The surface covered by this nanobody is a largely helical face of a bacterial four-helix bundle copper-binding protein, formed by a helix near the start of the chain and the helical stretches toward its end.

Target sequence: MTTNQFQSCIDACYACAATCDTCASACLKEDDVKMMANCIALDIDCAEICRLAAGFMARGSKLASAICQACADVCEACADECAKHEAQHCKDCAAMCRRCAQECRSMSGGGRGQGQSMQGQQAGIH

Starting nanobody: EVQLVESGGGLVQAGGSLRLSCAASGFTISNYYMDWYRQAPGKQRVVVASIFSNGITLYSNSVKGRFTISRDNAKNTVYLQMNSLKPEDTAVYYCAALDPNSKTGTPDYWGQGTQVTVSS

In silico complex, binder last:
Amino acid sequence: MTTNQFQSCIDACYACAATCDTCASACLKEDDVKMMANCIALDIDCAEICRLAAGFMARGSKLASAICQACADVCEACADECAKHEAQHCKDCAAMCRRCAQECRSMSGGGRGQGQSMQGQQAGIH
Amino acid sequence: EVQLVESGGGLVQAGGSLRLSCAASGFTISNYYMDWYRQAPGKQRVVVASIFSNGITLYSNSVKGRFTISRDNAKNTVYLQMNSLKPEDTAVYYCAALDPNSKTGTPDYWGQGTQVTVSS
């Protein structure tokens, strides 16, 4: 039975989707909503791709690795944007998105060796 | 100065329980993403449990249902309750803190670690 090998990433993706949706809703209630516009857009994008990636993994799709690569990219962008804001909902979102991105990178095999000549030697692959 | 100090490790029989503590000083844990990592001999350091400032917890597949992360903000301390321990849980356990504003996605602060050894 191989279904549990993805469970940590599935759990992270669903938590991230919920946190991003919460953040988008909270951003709409800020006094200066215009300042939050990029954050809202990325929150929505991130929530959508995280739900999609979780579904691929839950079904055992052979394509889960490809969607998780894209999910990680979107989560990192969302985290970078949310980190620019002082609101607690933005800080919570940024932290969750970074954890989700780490899980998605690990699930996709981390095989691109990004940023290092010593492929796969960085923490977080395992 | 920021410090994370783990305690509560030791030798335990398979099926037993341990409770690890991580006392933080120099910052307030309630605003940080707090992790427990472990590193088995010859292996990479991996995350096993996380608790976010909003209270959401996440676990690795290998420990889910057996380990529980929690925190006590009044004591500025994070805990890892480890139940139903197995020999494969043998590792050095590290407490780690990630600043929510960090751009790297990796913990900013680490403890020195506490050894957990599970004998059969």

Residues are numbered sequentially along each chain, without an antibody scheme. At the outset, the binder's CDR2 lay across target Asp92, Ala95, Met96 and Arg99, CDR3 ran along target Lys91, Arg98 and Gln102, and framework Lys64 formed a salt bridge with target Asp11. All structures and binding outcomes described here were computed rather than measured.

## Tyr59Leu + Ser102Ala

Binder Tyr59 in CDR2 grazed target Ser8 and Arg99, while Ser102 in CDR3 made a backbone hydrogen bond to target Arg98. Due to these changes, the predicted interaction was undermined, and the starting design was kept. The variant could not be placed reliably on the target, so its contacts offered no explanation.

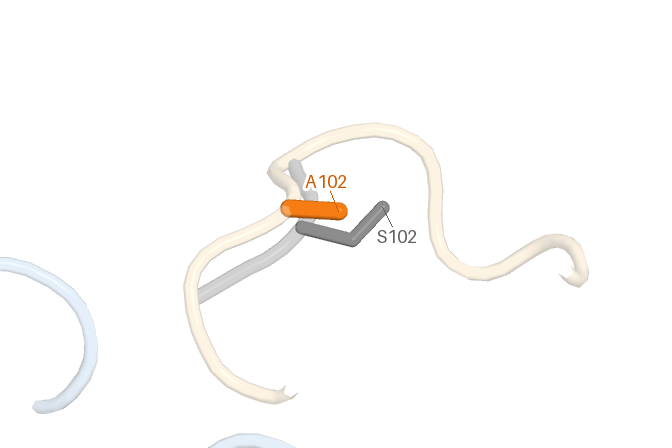
Ser102Ala is shown with the old side chain gray and the new one orange; target residues, blue in close-ups, are too distant to appear here. These views use one predicted model apiece and draw its polar contacts as dashes; the text follows the consensus of the predictions, so the two can differ.

## Ser50Asp + Tyr59Leu

The same Tyr59 change was paired with one at CDR2 Ser50, which hydrogen-bonded to target Arg99. This variant was predicted to bind far less strongly than the starting design and was dropped. No dependable pose emerged. Aspartate might seem a natural partner for arginine, but its charge may be costly to bury here, and Tyr59Leu may have contributed too.

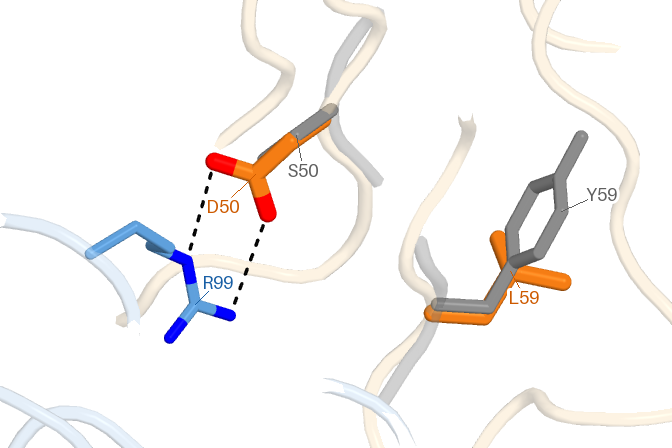
Ser50Asp + Tyr59Leu is shown with target Arg99.

## Gly105Met

Binder Gly105 in CDR3 made a backbone hydrogen bond to target Gln102. For the methionine variant, the computed strength of binding grew, making it the best design so far. Met105 lay against target Arg98, Arg99 and Gln102, probably because its flexible, nonpolar chain suited the aliphatic stems of those residues. The pose shifted, and binder Asn61 gained contact with target Thr3 while losing its hydrogen bond to the backbone of target Asn4.

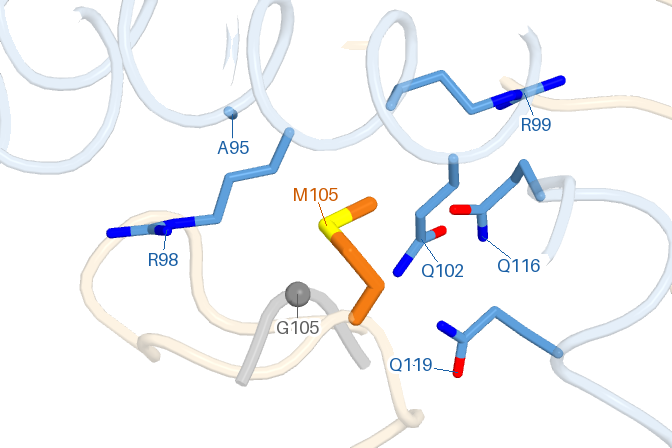
Gly105Met is shown with target residues including Ala95, Arg98, Arg99 and Gln102.

## Tyr33Phe

In the shifted pose, binder Tyr33 in CDR1 rested against target Ala95. With phenylalanine introduced, the predicted affinity fell sharply, and tyrosine stayed. The variant had no reliable placement, and the old contact does not explain why removing a hydroxyl cost so much.

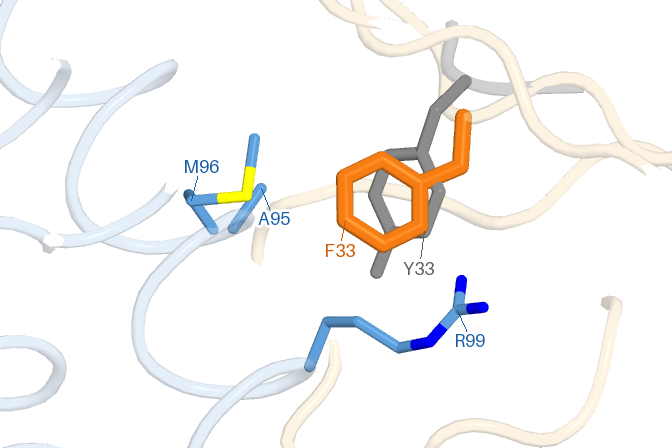
Tyr33Phe is shown with target Ala95, Met96 and Arg99.

## Phe52Leu

Binder Phe52 in CDR2 covered target Ala95, Met96 and Arg99. The computed verdict on leucine was a greatly impaired binder, and the change was discarded. Without a trustworthy pose the reason is an inference, but a broad, flat ring probably spans this patch better than a smaller, branched side chain.

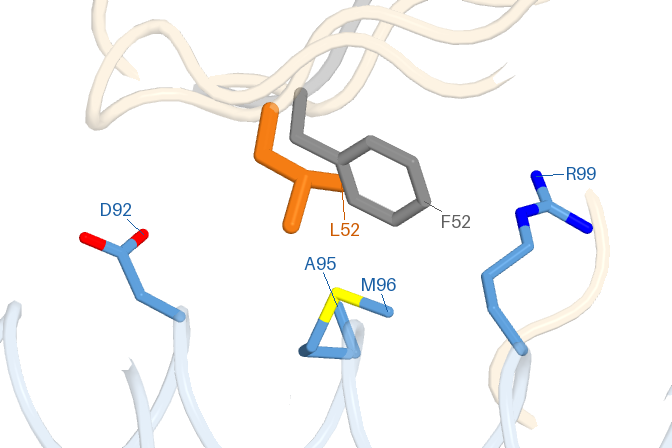
Phe52Leu is shown with target Asp92, Ala95, Met96 and Arg99.

## Phe52Tyr + Asn54Arg

Binder Phe52 sat on that same patch, and nearby Asn54 brushed target Thr19 and Asp92. Applied to the best design so far, the pair strongly disfavored predicted binding and was not kept. No convincing complex resulted. The added hydroxyl may have suited the nonpolar patch poorly, or the long arginine may have lacked room.

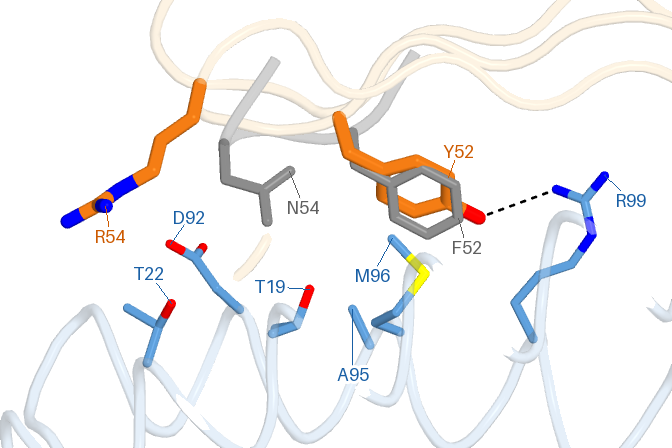
Phe52Tyr + Asn54Arg is shown with target residues including Thr19, Asp92, Met96 and Arg99.

## Tyr33Val + Leu98Ile

Binder Tyr33 leaned on target Ala95, whereas binder Leu98 in CDR3 had no persistent target contact. Due to these changes, the modelled interaction was greatly reinforced, and both were carried forward.

Val33 only skimmed target Ala95 and Arg99, and Ile98 just reached that arginine. The binder shifted, however: its Asp35 formed a salt bridge with target Arg99, its Val46 met target Gln121, and its Pro100 met target Lys91. Binder Leu58 lost its packing against target Arg99, and Asn61 against target Thr3. Removing the bulky ring may have let Asp35 approach the arginine, although neither change was tested alone.

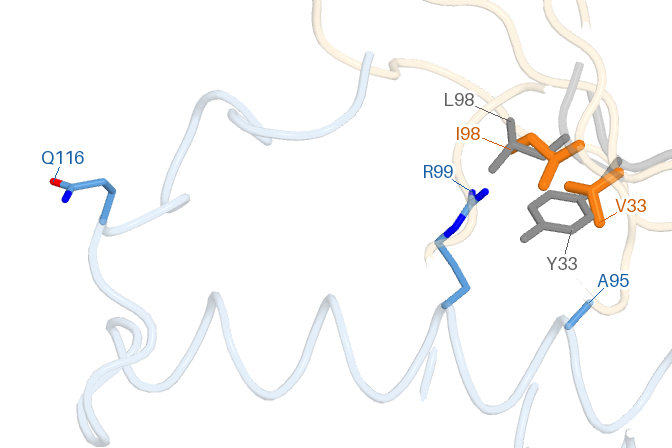
Tyr33Val + Leu98Ile is shown with target Ala95, Arg99 and Gln116.

## Ser53Gly + Thr104Asp

Binder Ser53 in CDR2 hydrogen-bonded to target Gln88 and Asp92, and Thr104 in CDR3 made a backbone hydrogen bond to target Gln102. The variant was predicted to bind more strongly than the best design so far and replaced it.

Gly53 merely grazed target Asp92, while Asp104 kept the backbone bond. Binder Pro100 gained a main-chain hydrogen bond with target Ala95, and Asn101 reached target Ala83. Binder Ile56 and Met105 lost contact with target Ala15 and Ala95 respectively, and Ser102 lost its bond to target Arg98. The loops may have settled more favorably, but neither change can be credited separately.

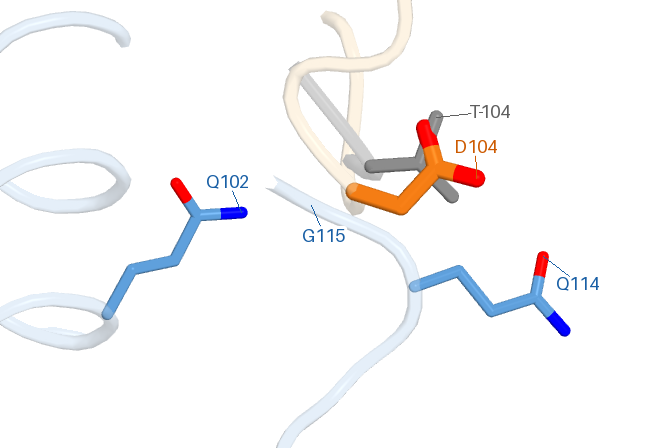
Thr104Asp is shown with target Gln102, Gln114 and Gly115.

## Ser50Tyr + Asp104Glu

Binder Ser50 hydrogen-bonded to target Arg99, and Asp104 held the backbone bond to target Gln102. For this variant, the expected strength of binding shrank, so it was set aside. Both bonds survived, Tyr50 also lay against the arginine, and binder Ser102 and Met105 regained their lost contacts. The contacts therefore do not account for the decline.

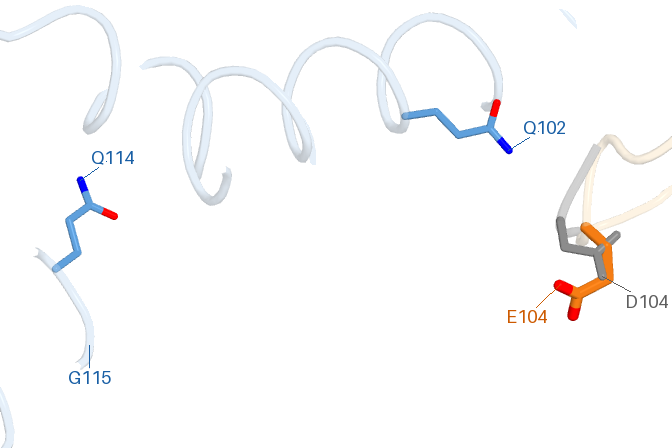
Asp104Glu is shown with target Gln102, Gln114 and Gly115.

## Ser50Ile + Phe52Leu

Binder Ser50 and Phe52 both engaged target Arg99, with the ring also covering target Ala95 and Met96. With these changes introduced, the modelled affinity fell steeply, and neither was kept. Ile50 touched target Arg99 and Met118 without the hydrogen bond, and Leu52 retained only Met96. Binder Asn54 lost a hydrogen bond to target Thr19, and CDR3 lost its links to target Ala95 and Ala83. A poorer fit around the arginine probably loosened the neighboring loops.

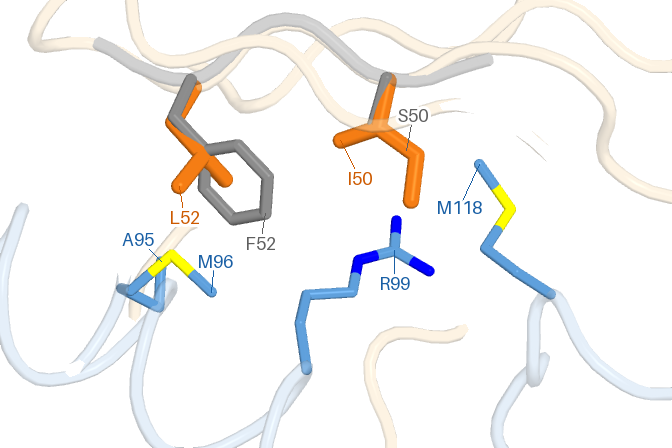
Ser50Ile + Phe52Leu is shown with target Ala95, Met96, Arg99 and Met118.

## Leu58Ser + Lys103Asp

Binder Leu58 in CDR2 nestled against target Asp11, Ala12 and Met118, and Lys103 in CDR3 lay along target Arg98. The predicted verdict was a severely impaired binder, which was dropped. In a shifted pose, Asp103 made a backbone hydrogen bond to target Arg98, but Ser58 made no lasting contact. Losing the leucine's nonpolar packing probably outweighed any benefit from an acid near the arginine.

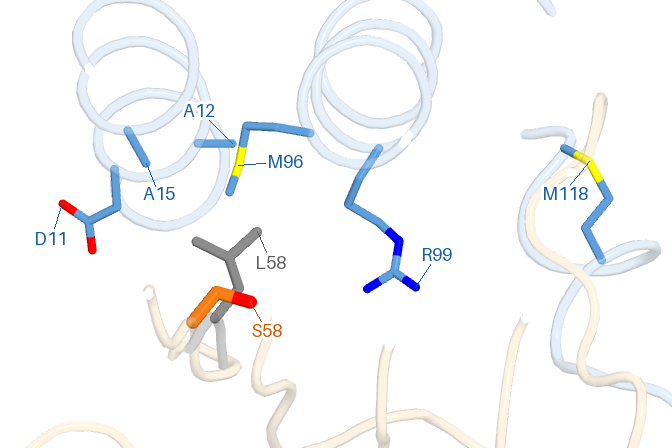
Leu58Ser is shown with target residues including Asp11, Ala12 and Met118.

## Ser50Val + Leu58Ile

Binder Ser50 bonded to target Arg99, and Leu58 bridged target Asp11, Ala12 and Met118. Applied to the best design so far, these changes strongly disfavored computed binding and were discarded. Val50 contacted target Arg99 and Met118 but had no hydroxyl to offer, while Ile58 reached only target Ala12. The missing hydrogen bond, the different branching of isoleucine, or both could be responsible.

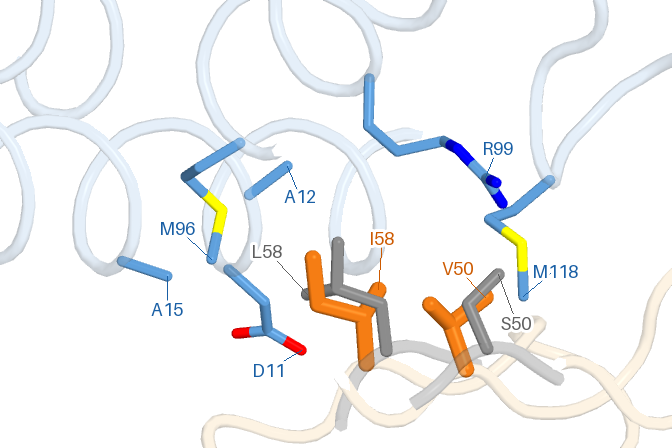
Ser50Val + Leu58Ile is shown with target residues including Asp11, Ala12, Arg99 and Met118.

## Phe52Leu + Leu58Phe

This variant swapped the binder's phenylalanine over target Ala95, Met96 and Arg99 with its leucine beside target Asp11, Ala12 and Met118. Due to the swap, the predicted interaction was badly undermined, and it was not kept. No credible pose was found. Phe52Leu had already been damaging alone, so this says little about phenylalanine at position 58.

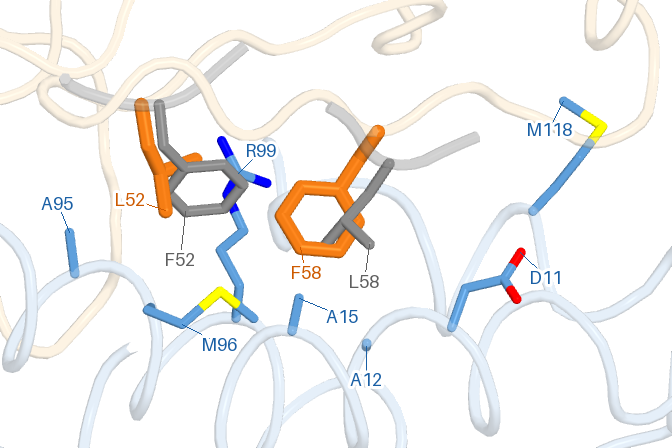
Phe52Leu + Leu58Phe is shown with target residues including Asp11, Ala12, Met96 and Arg99.

## Phe52Leu + Asn54His

Binder Phe52 covered its usual patch, while Asn54 hydrogen-bonded to target Thr19 and touched target Asp92. The variant was predicted to bind far less strongly than the best design so far and was dropped. His54 preserved both of the asparagine's interactions, but Leu52 reached only target Ala95 and Met96. Binder Ile56, Leu58 and Pro100 also lost packing. The absence of the ring against target Arg99 was again a likely cause.

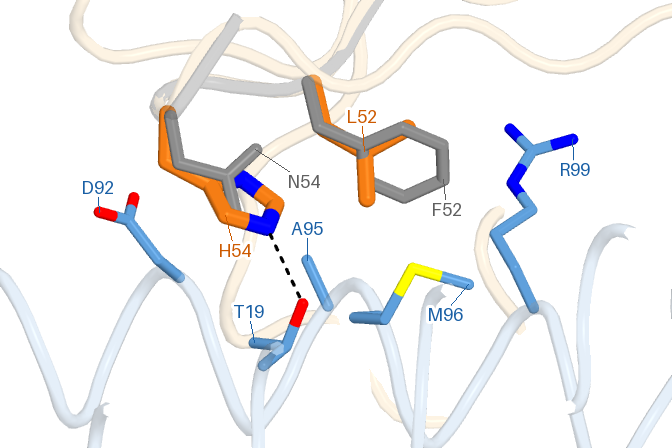
Phe52Leu + Asn54His is shown with target Thr19, Asp92, Ala95, Met96 and Arg99.

## Leu58Ala

Binder Leu58, against target Asp11, Ala12 and Met118, was now changed alone. For the alanine variant, the computed strength of binding shrank greatly, so leucine stayed. Ala58 had no consistent target contact, and the pose shifted. A methyl group was apparently too short to fill this space.

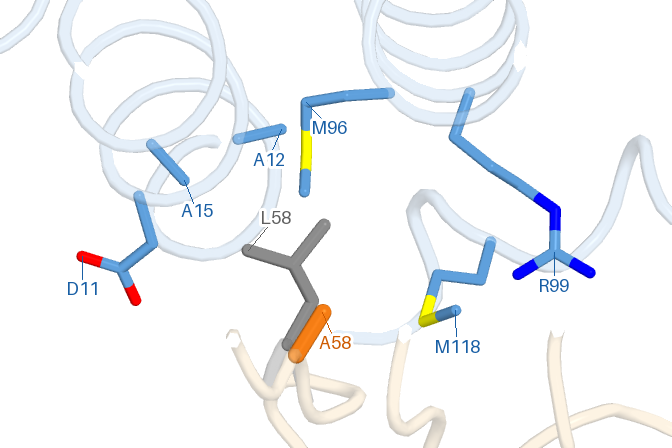
Leu58Ala is shown with target residues including Asp11, Ala12 and Met118.

## Asp35Gln + Asn101Leu

Binder Asp35 in CDR1 formed the salt bridge with target Arg99, and Asn101 in CDR3 touched target Ala83. With both changes introduced, the predicted affinity held about steady, and they were not adopted. Gln35 scarcely reached the arginine, while Leu101 contacted target Ala83 and Lys91. The pose shifted, bringing binder Leu58 against target Arg99 and Met105 against target Ala95. Added packing may have offset the lost salt bridge, or the bridge may have mattered little.

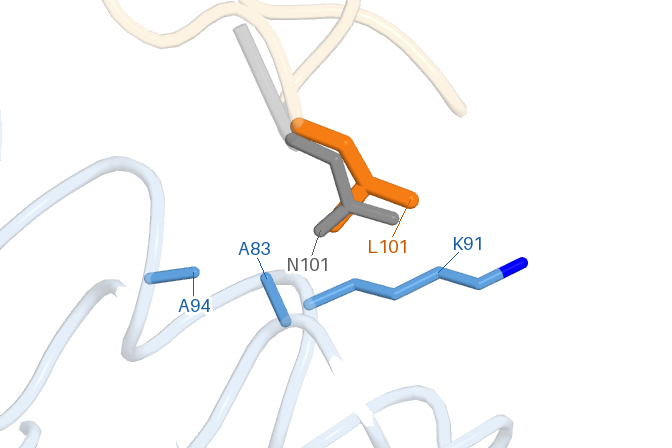
Asn101Leu is shown with target Ala83, Lys91 and Ala94.

## Ile56Arg

Binder Ile56 in CDR2 rested on target Met96. The computed verdict on arginine was a roughly equivalent binder, and isoleucine was retained. Arg56 contacted target Ala15 and Met96, suggesting that its aliphatic stem could stand in for isoleucine while its charge remained exposed.

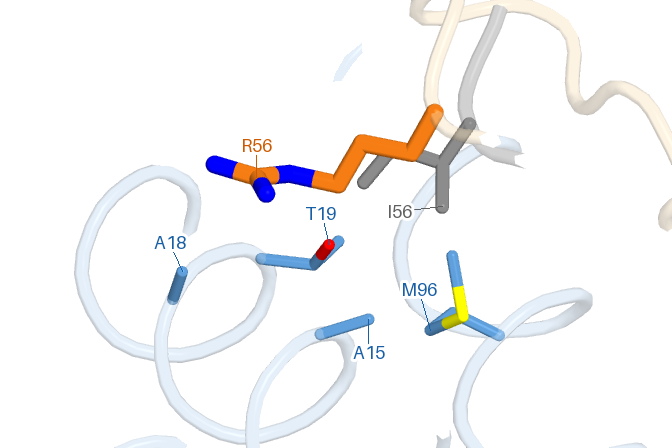
Ile56Arg is shown with target Ala15, Ala18, Thr19 and Met96.

## The final design and the target's preferences

The best design overall carried Tyr33Val + Ser53Gly + Leu98Ile + Thr104Asp + Gly105Met. It was predicted to bind far better than the starting nanobody, with a confidently modelled interface.

Final nanobody: EVQLVESGGGLVQAGGSLRLSCAASGFTISNYVMDWYRQAPGKQRVVVASIFGNGITLYSNSVKGRFTISRDNAKNTVYLQMNSLKPEDTAVYYCAAIDPNSKDMTPDYWGQGTQVTVSS

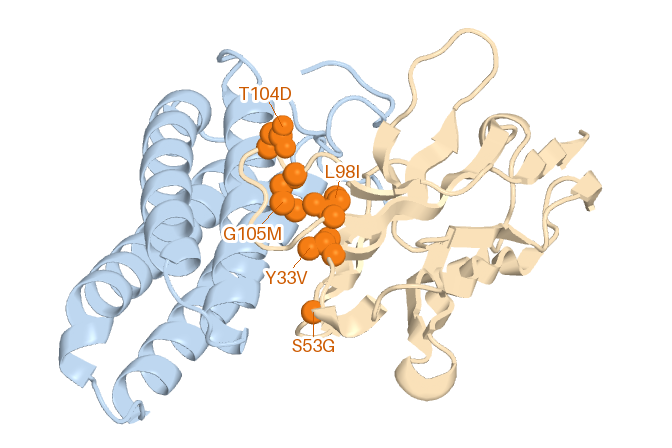
The final complex is shown with the target pale blue, the binder pale orange and the side chains that differ from the start as orange spheres.

The predictions favor a binder organized around target Arg99 and the adjacent Ala95 and Met96. The clearest preferences are phenylalanine at binder position 52, spanning that patch, and leucine at 58, reaching target Asp11, Ala12 and Met118. A small hydrogen-bonding serine at 50 also appears favored, although it was never changed alone. In CDR3, methionine is preferred to glycine at 105, where it lies against target Arg98 and Gln102.

Valine at 33 with isoleucine at 98, and glycine at 53 with aspartate at 104, are supported only as pairs. Position 56 accepts arginine, and the salt bridge from binder Asp35 could be given up when Asn101 also became leucine. Framework Asn61 and Lys64 contact the target's N-terminal region, but their importance went untested.

The predictions argue against trimming the binder's side chains at 52 or 58 and against phenylalanine at 33. They also discourage choosing by charge alone, since the variants placing aspartate at 50 or 103, each beside a target arginine, both fared poorly.